# A nanobody against a polymerase beta nucleotidyltransferase domain-containing protein

Target, from the Terrabacteria group: MKNIETIALEVINEYPIKRAAFFGSAARGDMTATSDIDMLVEFLPDTRGILFFSLQIDLEEAFNRTVDLITFDALQHEAKEQFKKNVRQDVRIIYEREN

Starting nanobody: QVQLAESGGGLVQPGGSLRLSCSASGGLDLTGYVGWYRQAPGKQRELVASITSEKSGRTNYADSVKGRFTISRDNVEKRVYLEMNNLKPEDTAVYYCNAFRRGEQYWGQGTQVTVSS

Predicted complex (target, then binder):
Amino acid sequence: MKNIETIALEVINEYPIKRAAFFGSAARGDMTATSDIDMLVEFLPDTRGILFFSLQIDLEEAFNRTVDLITFDALQHEAKEQFKKNVRQDVRIIYEREN
Amino acid sequence: QVQLAESGGGLVQPGGSLRLSCSASGGLDLTGYVGWYRQAPGKQRELVASITSEKSGRTNYADSVKGRFTISRDNVEKRVYLEMNNLKPEDTAVYYCNAFRRGEQYWGQGTQVTVSS
Repeated sequence: MKNIETIALEVINEYPIKRAAFFGSAARGDMTATSDIDMLVEFLPDTRGILFFSLQIDLEEAFNRTVDLITFDALQHEAKEQFKKNVRQDVRIIYEREN
Repeated sequence: QVQLAESGGGLVQPGGSLRLSCSASGGLDLTGYVGWYRQAPGKQRELVASITSEKSGRTNYADSVKGRFTISRDNVEKRVYLEMNNLKPEDTAVYYCNAFRRGEQYWGQGTQVTVSS
């Protein structure tokens, strides 16, 4: 059985991504069979944000589930402070391109 | 060993068209992610069009080129193209092909596109 990190990495390695993480139940390891997969991503800077929905769709197809995808930049600029704290509480980095 | 090569750049009048081509040597067949980036003088390089792996083949465009540029993949010729129509002076830049495959990144040397009034 492939774990969710392996599934995610197969997609992520085909995109210009700087880093990626799970958050929520995916990060904690307490997902149910119907849980959405909560992910954070940072694209390489030249991409200017145009790959977001393409990545989301490819991840959803790979997991055969809904993926709640947000960027680290969107999280940093989120006005709802409680939401930011909740997400940051359970972050597990699964991919980071070398320095 | 692996190299990407861009071709098809040149000088064109506003409203004109060009087709850029990206090919690879050394065993890379361009079946993964390919992006066309551009860098104008004094500006940061930016992604203008991309096509995902042949498994999904999704295309994405920057707002500034949407409706005018088309990216496509030819699996027989093992090339990725950028068809550029209705060119504007602000499209003047060096255009670079970028590919990702199995976590590895590849860049071409660039081809100059100049749109001169």

The target site has three parts: N13 to P16 with nearby Y95 and R97, the stretch from L44 to L51, and a helical surface bearing S54, I57, D58 and E61. The starting binder meets these mainly through CDR3, its framework and CDR2, respectively.

Numbering is sequential along each chain and follows no antibody scheme. Every outcome rests on scoring the interface of a predicted structure, so neither structures nor outcomes are measured.

## 1. S56K and F100W

S56K with F100W against the target: essentially no predicted effect. In CDR2, the lysine trades serine's hydrogen bond to target D58 for a salt bridge with target E61. In CDR3, tryptophan covers target Y15, P16, L44 and R97, as phenylalanine does. The starting design remains the running best.

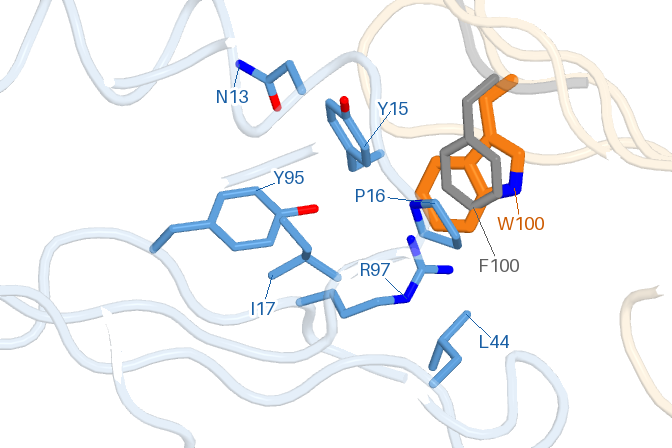
F100W, with the old side chain gray and the new one orange, beside target residues in blue, including Y15, P16, L44 and R97. These views use one predicted model apiece and draw its polar contacts as dashes; some don't hold up in repeat predictions, and the text doesn't count them.

## 2. F100E and G103L

Binding-wise, the F100E/G103L variant is predicted to be impaired. Glutamate keeps target Y15 and P16 and pairs with R97, but leaves L44. Leucine gains contact with target Y95 and R97 but loses glycine's backbone hydrogen bond to target N13. That loss, or charge on a nonpolar patch, may outweigh the gains.

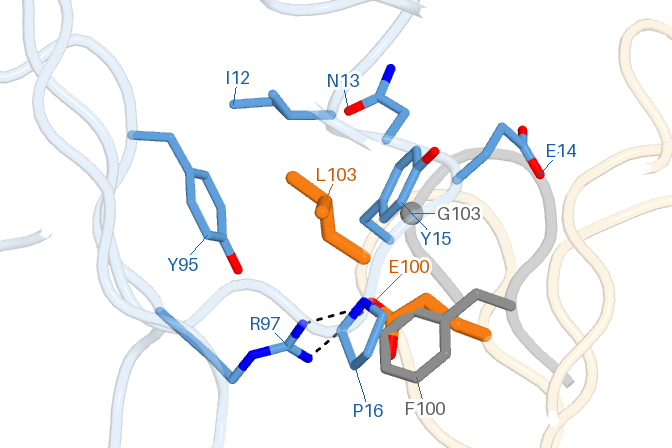
F100E and G103L near target N13, Y15, P16, Y95 and R97.

## 3. G32K and T52W

In the presence of G32K and T52W, predicted binding appears greatly diminished. Beforehand, G32 in CDR1 grazes target E14, and T52 in CDR2 rests against target Y15. The variant cannot be placed reliably, so crowding by either larger side chain is only a guess.

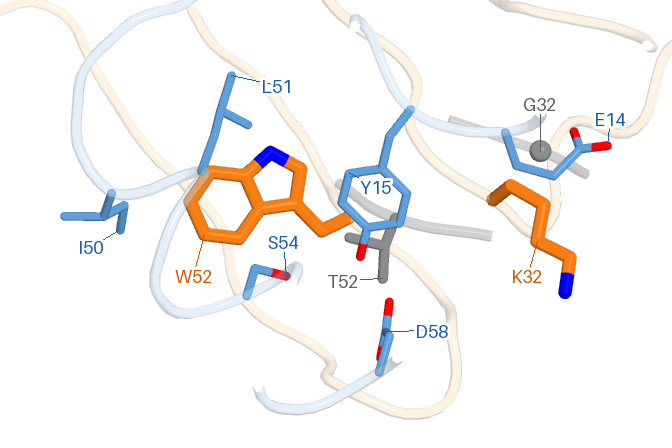
T52W and G32K with target E14, Y15, L51 and S54.

## 4. S56T and R101K

S56T with R101K: neutral in the prediction. The hydrogen bond from binder S56 to target D58 fades to a faint touch, and the salt bridge from CDR3's R101 to target E14 disappears. Binder G103 also loses its bond to target N13. None of these links seems indispensable.

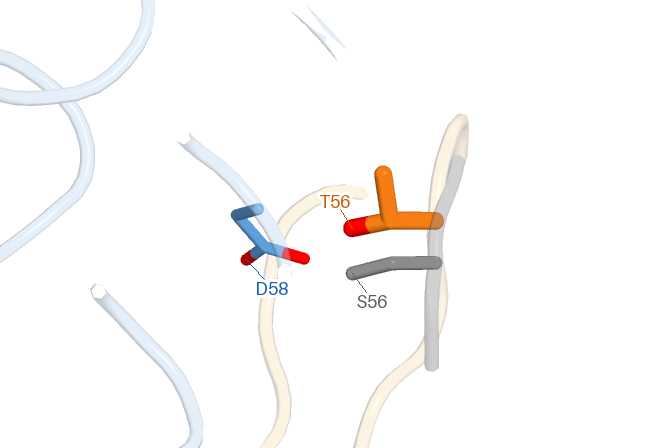
S56T beside target D58.

## 5. R58N and F100T

For binding, the R58N/F100T variant is computed to be severely impaired. Binder R58 originally lies against target I57 and forms salt bridges with D58 and E61, while binder F100 covers the patch around target P16. No dependable pose emerges, and either the lost charge or the lost ring could be responsible.

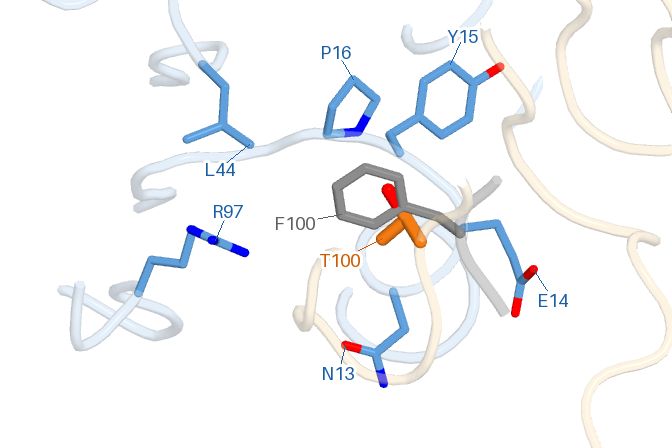
F100T near target Y15, P16, L44 and R97.

## 6. Y33K and F100W

With Y33K and F100W present, modelled binding appears much weaker. The variant's placement is uncertain, but the tryptophan is tolerated in trial 1, so suspicion falls on Y33K. It puts a charge where CDR1's tyrosine meets the nonpolar target residues P16 and L51.

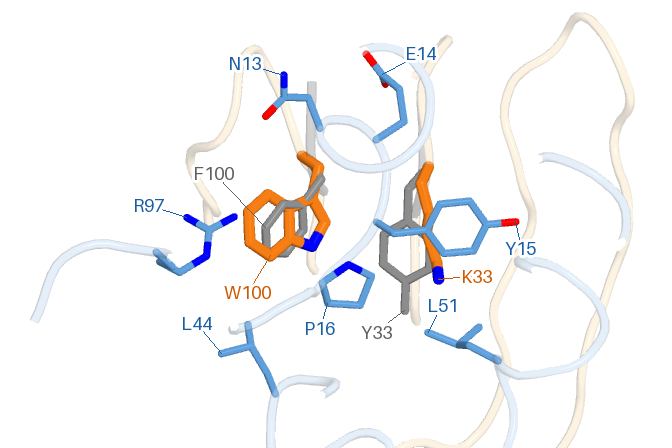
F100W and Y33K, laid onto the earlier design's pose, near target Y15, P16 and L51.

## 7. G32T

G32T against the target: no appreciable predicted effect. Glycine's glancing contact with target E14 goes, while binder S53 gains hydrogen bonds to that glutamate. Some packing against target I50, L51 and I57 is lost, so the changes may cancel.

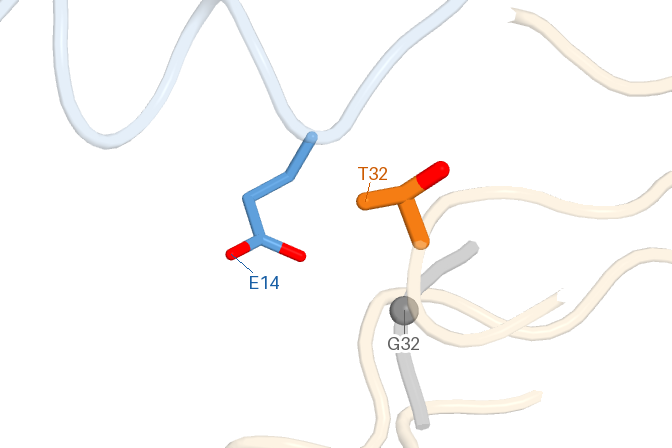
G32T beside target E14.

## 8. R102S

Binding-wise, the R102S variant is predicted to be improved, and it becomes the running best. The CDR3 arginine has a backbone hydrogen bond to target E14, whereas serine only brushes target N13 and E14. The contacts do not explain the gain.

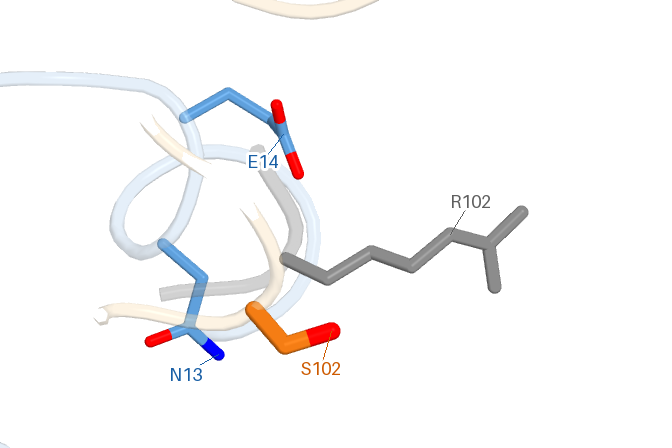
R102S beside target N13 and E14.

## 9. S53R and F100M

In the presence of S53R and F100M, predicted binding appears enhanced, and both are carried forward. In CDR2, arginine lies against target E14, which serine scarcely reaches. Methionine keeps target P16 but gives up phenylalanine's contacts with Y15 and R97. Positive charge near a glutamate may help, though neither substitution is tested alone.

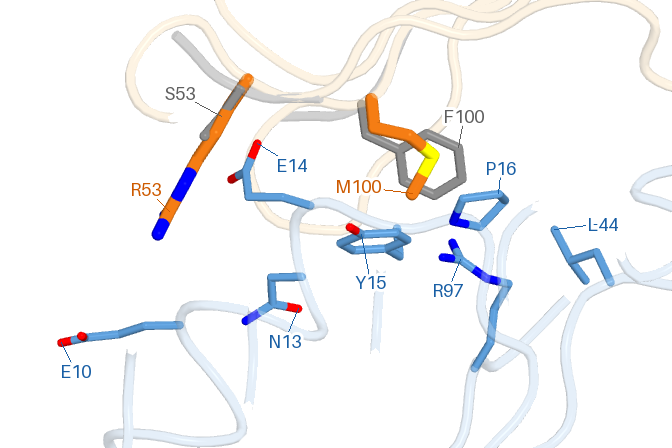
F100M and S53R near target E14, Y15, P16 and R97.

## 10. T31D

T31D: no real effect on predicted binding. Neither threonine nor aspartate at this CDR1 position holds a steady contact with the target. Binder M100 picks up target Y15, but the running best stays as it is.

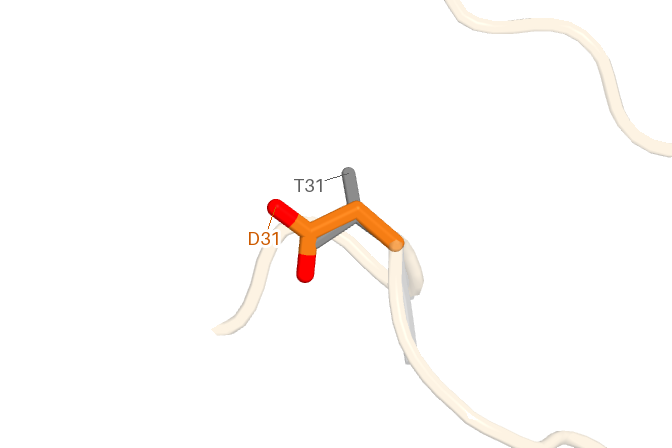
T31D, with no target residue close enough to draw.

## 11. T31D and Y33L

For binding, the T31D/Y33L variant is computed to be improved, making it the running best. Leucine retains tyrosine's contacts with target P16 and L51 and adds Y15, while the aspartate stays off the interface. Binder R53 gains a salt bridge to target E14, and M100 reaches target E14 and Y15, although two contacts elsewhere lapse. Since T31D alone is neutral, Y33L probably drives the gain, perhaps by letting the loops settle closer.

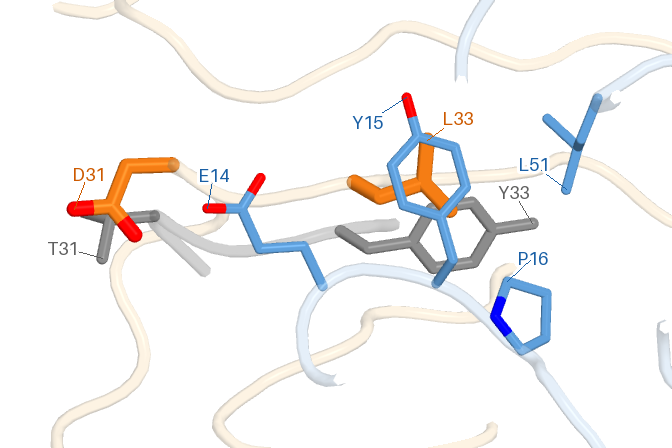
Y33L and T31D with target E14, Y15, P16 and L51.

## 12. L33M and R53L

With L33M and R53L present, modelled binding appears sharply reduced. The pair replaces both the branched side chain against target Y15, P16 and L51 and the charge paired with target E14. Without a trustworthy pose or single substitutions, their effects cannot be separated.

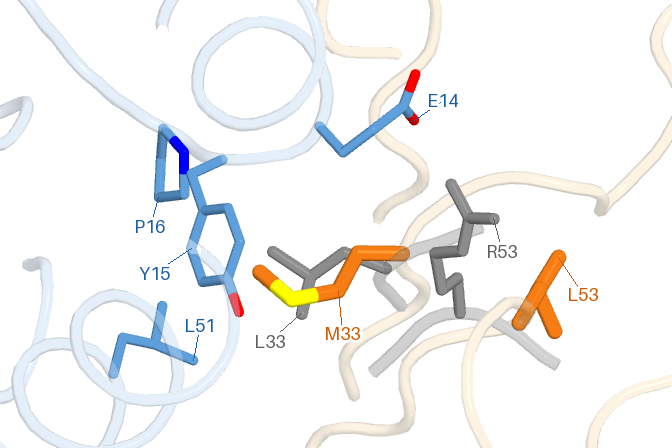
L33M and R53L near target E14, Y15, P16 and L51.

## 13. S50I

S50I against the target: strongly unfavorable in the prediction. This CDR2 serine only skims target L51, whereas isoleucine presses against it. However, binder L33 loses target P16, and binder N60 trades its contacts with target I50 and S54 for a hydrogen bond to the former's backbone. The added bulk may displace its neighbors.

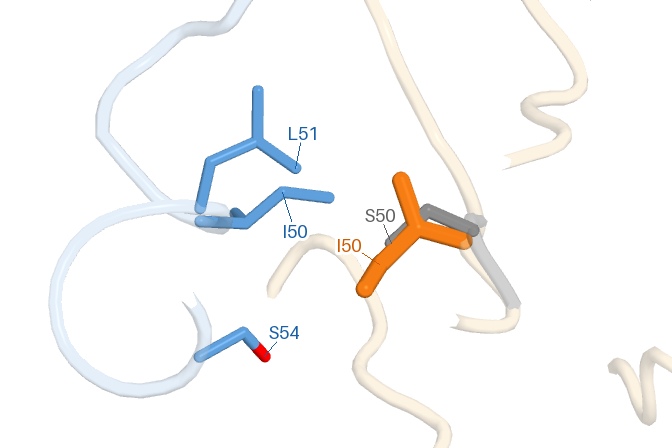
S50I beside target I50, L51 and S54.

## 14. S102R

Binding-wise, the S102R variant is predicted to be about unchanged, so serine stays. Both residues merely graze target N13. Reversing trial 8 now costs little, which suggests that serine's earlier advantage depends on the surrounding sequence.

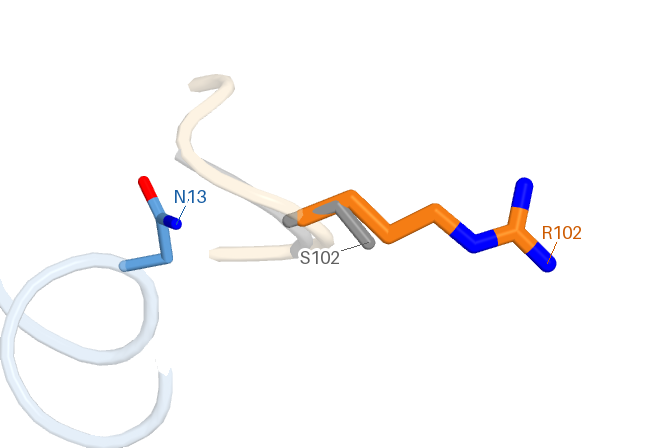
S102R beside target N13.

## 15. S50A and R53Q

In the presence of S50A and R53Q, predicted binding appears largely unaffected, and neither is kept. Alanine, like serine, lightly touches target L51, which binder N60 now also meets. Glutamine loses arginine's packing and salt bridge with target E14, so that pairing seems dispensable here, unless alanine compensates.

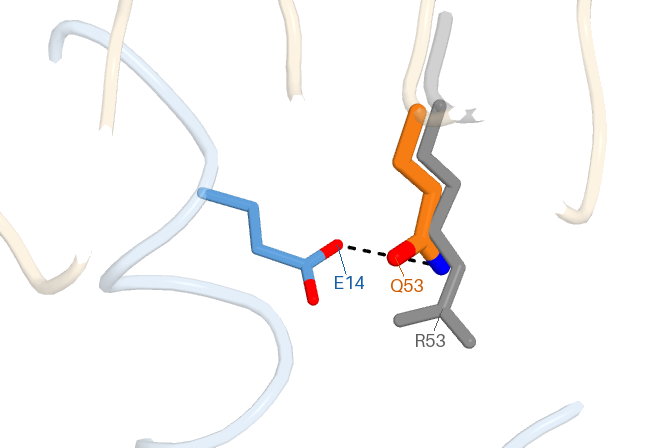
R53Q beside target E14.

## 16. L33Y and R58G

L33Y with R58G: highly unfavorable for predicted binding. Tyrosine drops leucine's contact with target Y15, and glycine gives up arginine's hold on target I57 and D58. A new hydrogen bond from binder S56 to target D58 seems insufficient compensation. Both substitutions may contribute.

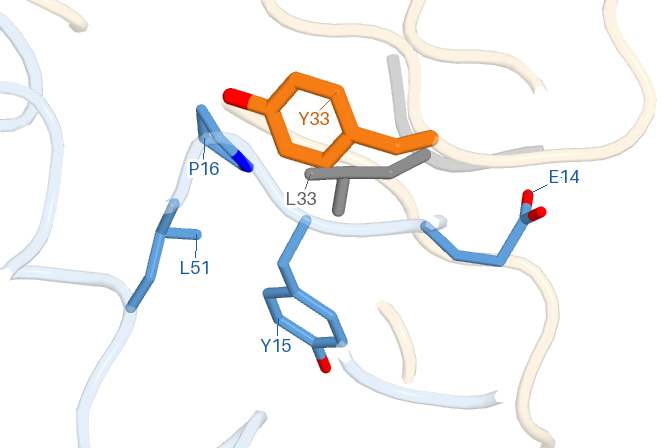
L33Y near target E14, Y15, P16 and L51.

## 17. R58G and S102N

For binding, the R58G/S102N variant is computed to be badly impaired. Asparagine brushes target N13 just as serine does, which points toward R58G. Glycine loses the salt bridge to target D58 and most contact with I57. Binder S50 and T52 gain contacts while framework Y37 and R45 lose target D46, suggesting that the nanobody shifts.

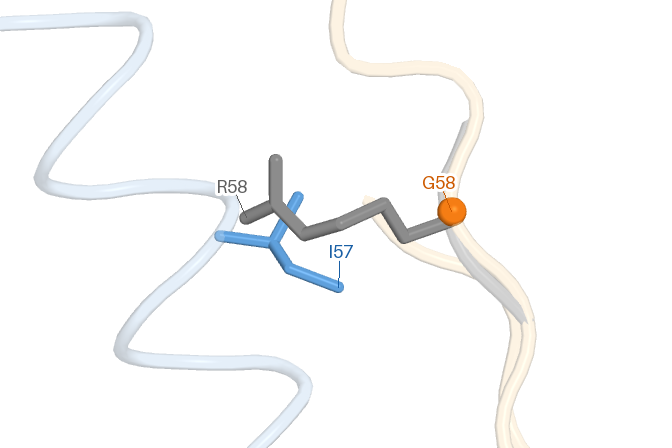
R58G beside target I57, with the old binder laid onto the new pose.

## 18. S50I and S102Y

With S50I and S102Y present, modelled binding appears greatly diminished. Tyrosine, like serine, hardly reaches target N13. Isoleucine again meets target L51, with the same losses at binder L33 and N60 as in trial 13, so S50I seems enough to explain the result.

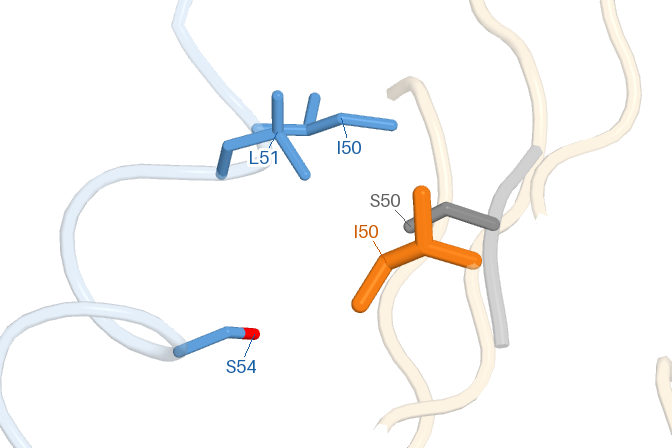
S50I with target I50, L51 and S54.

## 19. S50L

S50L against the target: predicted to be strongly unfavorable. Leucine replaces serine's light touch with packing against target I50 and L51. Meanwhile, binder L33 loses target P16 and L51, and binder Y37 loses target D46. Two differently branched side chains disrupt this spot while alanine is tolerated, so size is the likely problem.

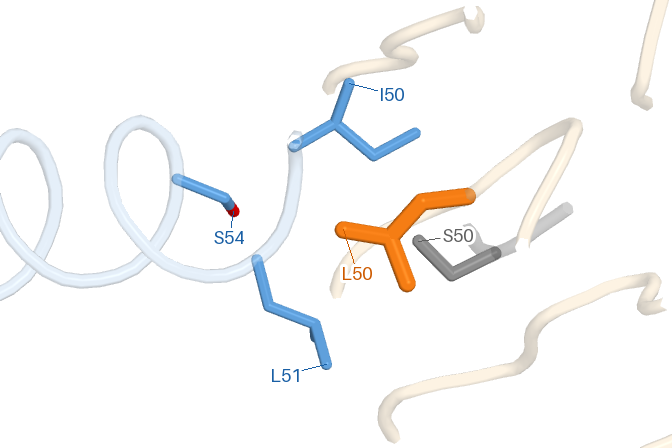
S50L beside target I50, L51 and S54.

## The final design and what the target wants

The overall best comes from trial 11 and carries T31D, Y33L, S53R, F100M and R102S. It is predicted to bind far better than the start, with a confidently modelled interface.

Final nanobody: QVQLAESGGGLVQPGGSLRLSCSASGGLDLDGLVGWYRQAPGKQRELVASITREKSGRTNYADSVKGRFTISRDNVEKRVYLEMNNLKPEDTAVYYCNAMRSGEQYWGQGTQVTVSS

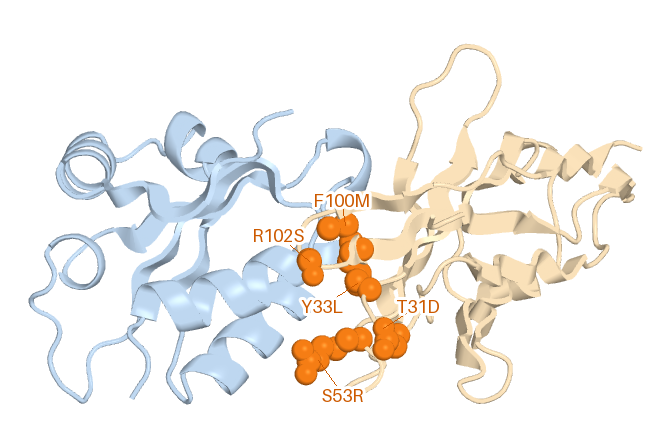
The whole final complex, with the target pale blue, the binder pale orange and side chains that differ from the start as orange spheres.

The predictions favor nonpolar side chains against target Y15, P16 and L51, supplied by binder L33 and M100, although aromatic rings also fit at position 100. They favor arginine at binder position 58, where its chain can rest on target I57 while its charge pairs with D58. Binder position 50 does best small, as serine or alanine. Opposite target E14, binder R53 fits well, though glutamine seems acceptable.

The final model also has framework Y37, R45 and L47 gathered around target D46, with L47 extending to target T47, I50 and L51. Binder E46 pairs with target R48, binder N60 meets target I50 and S54, and the backbone of binder G103 bonds to target N13 and R97. The framework positions are never varied, so their preferences remain untested.

The predictions argue most clearly against bulk at binder position 50. Paired substitutions also caution against removing R58, placing lysine at 33, combining L33M with R53L or G32K with T52W, and putting glutamate or threonine at 100.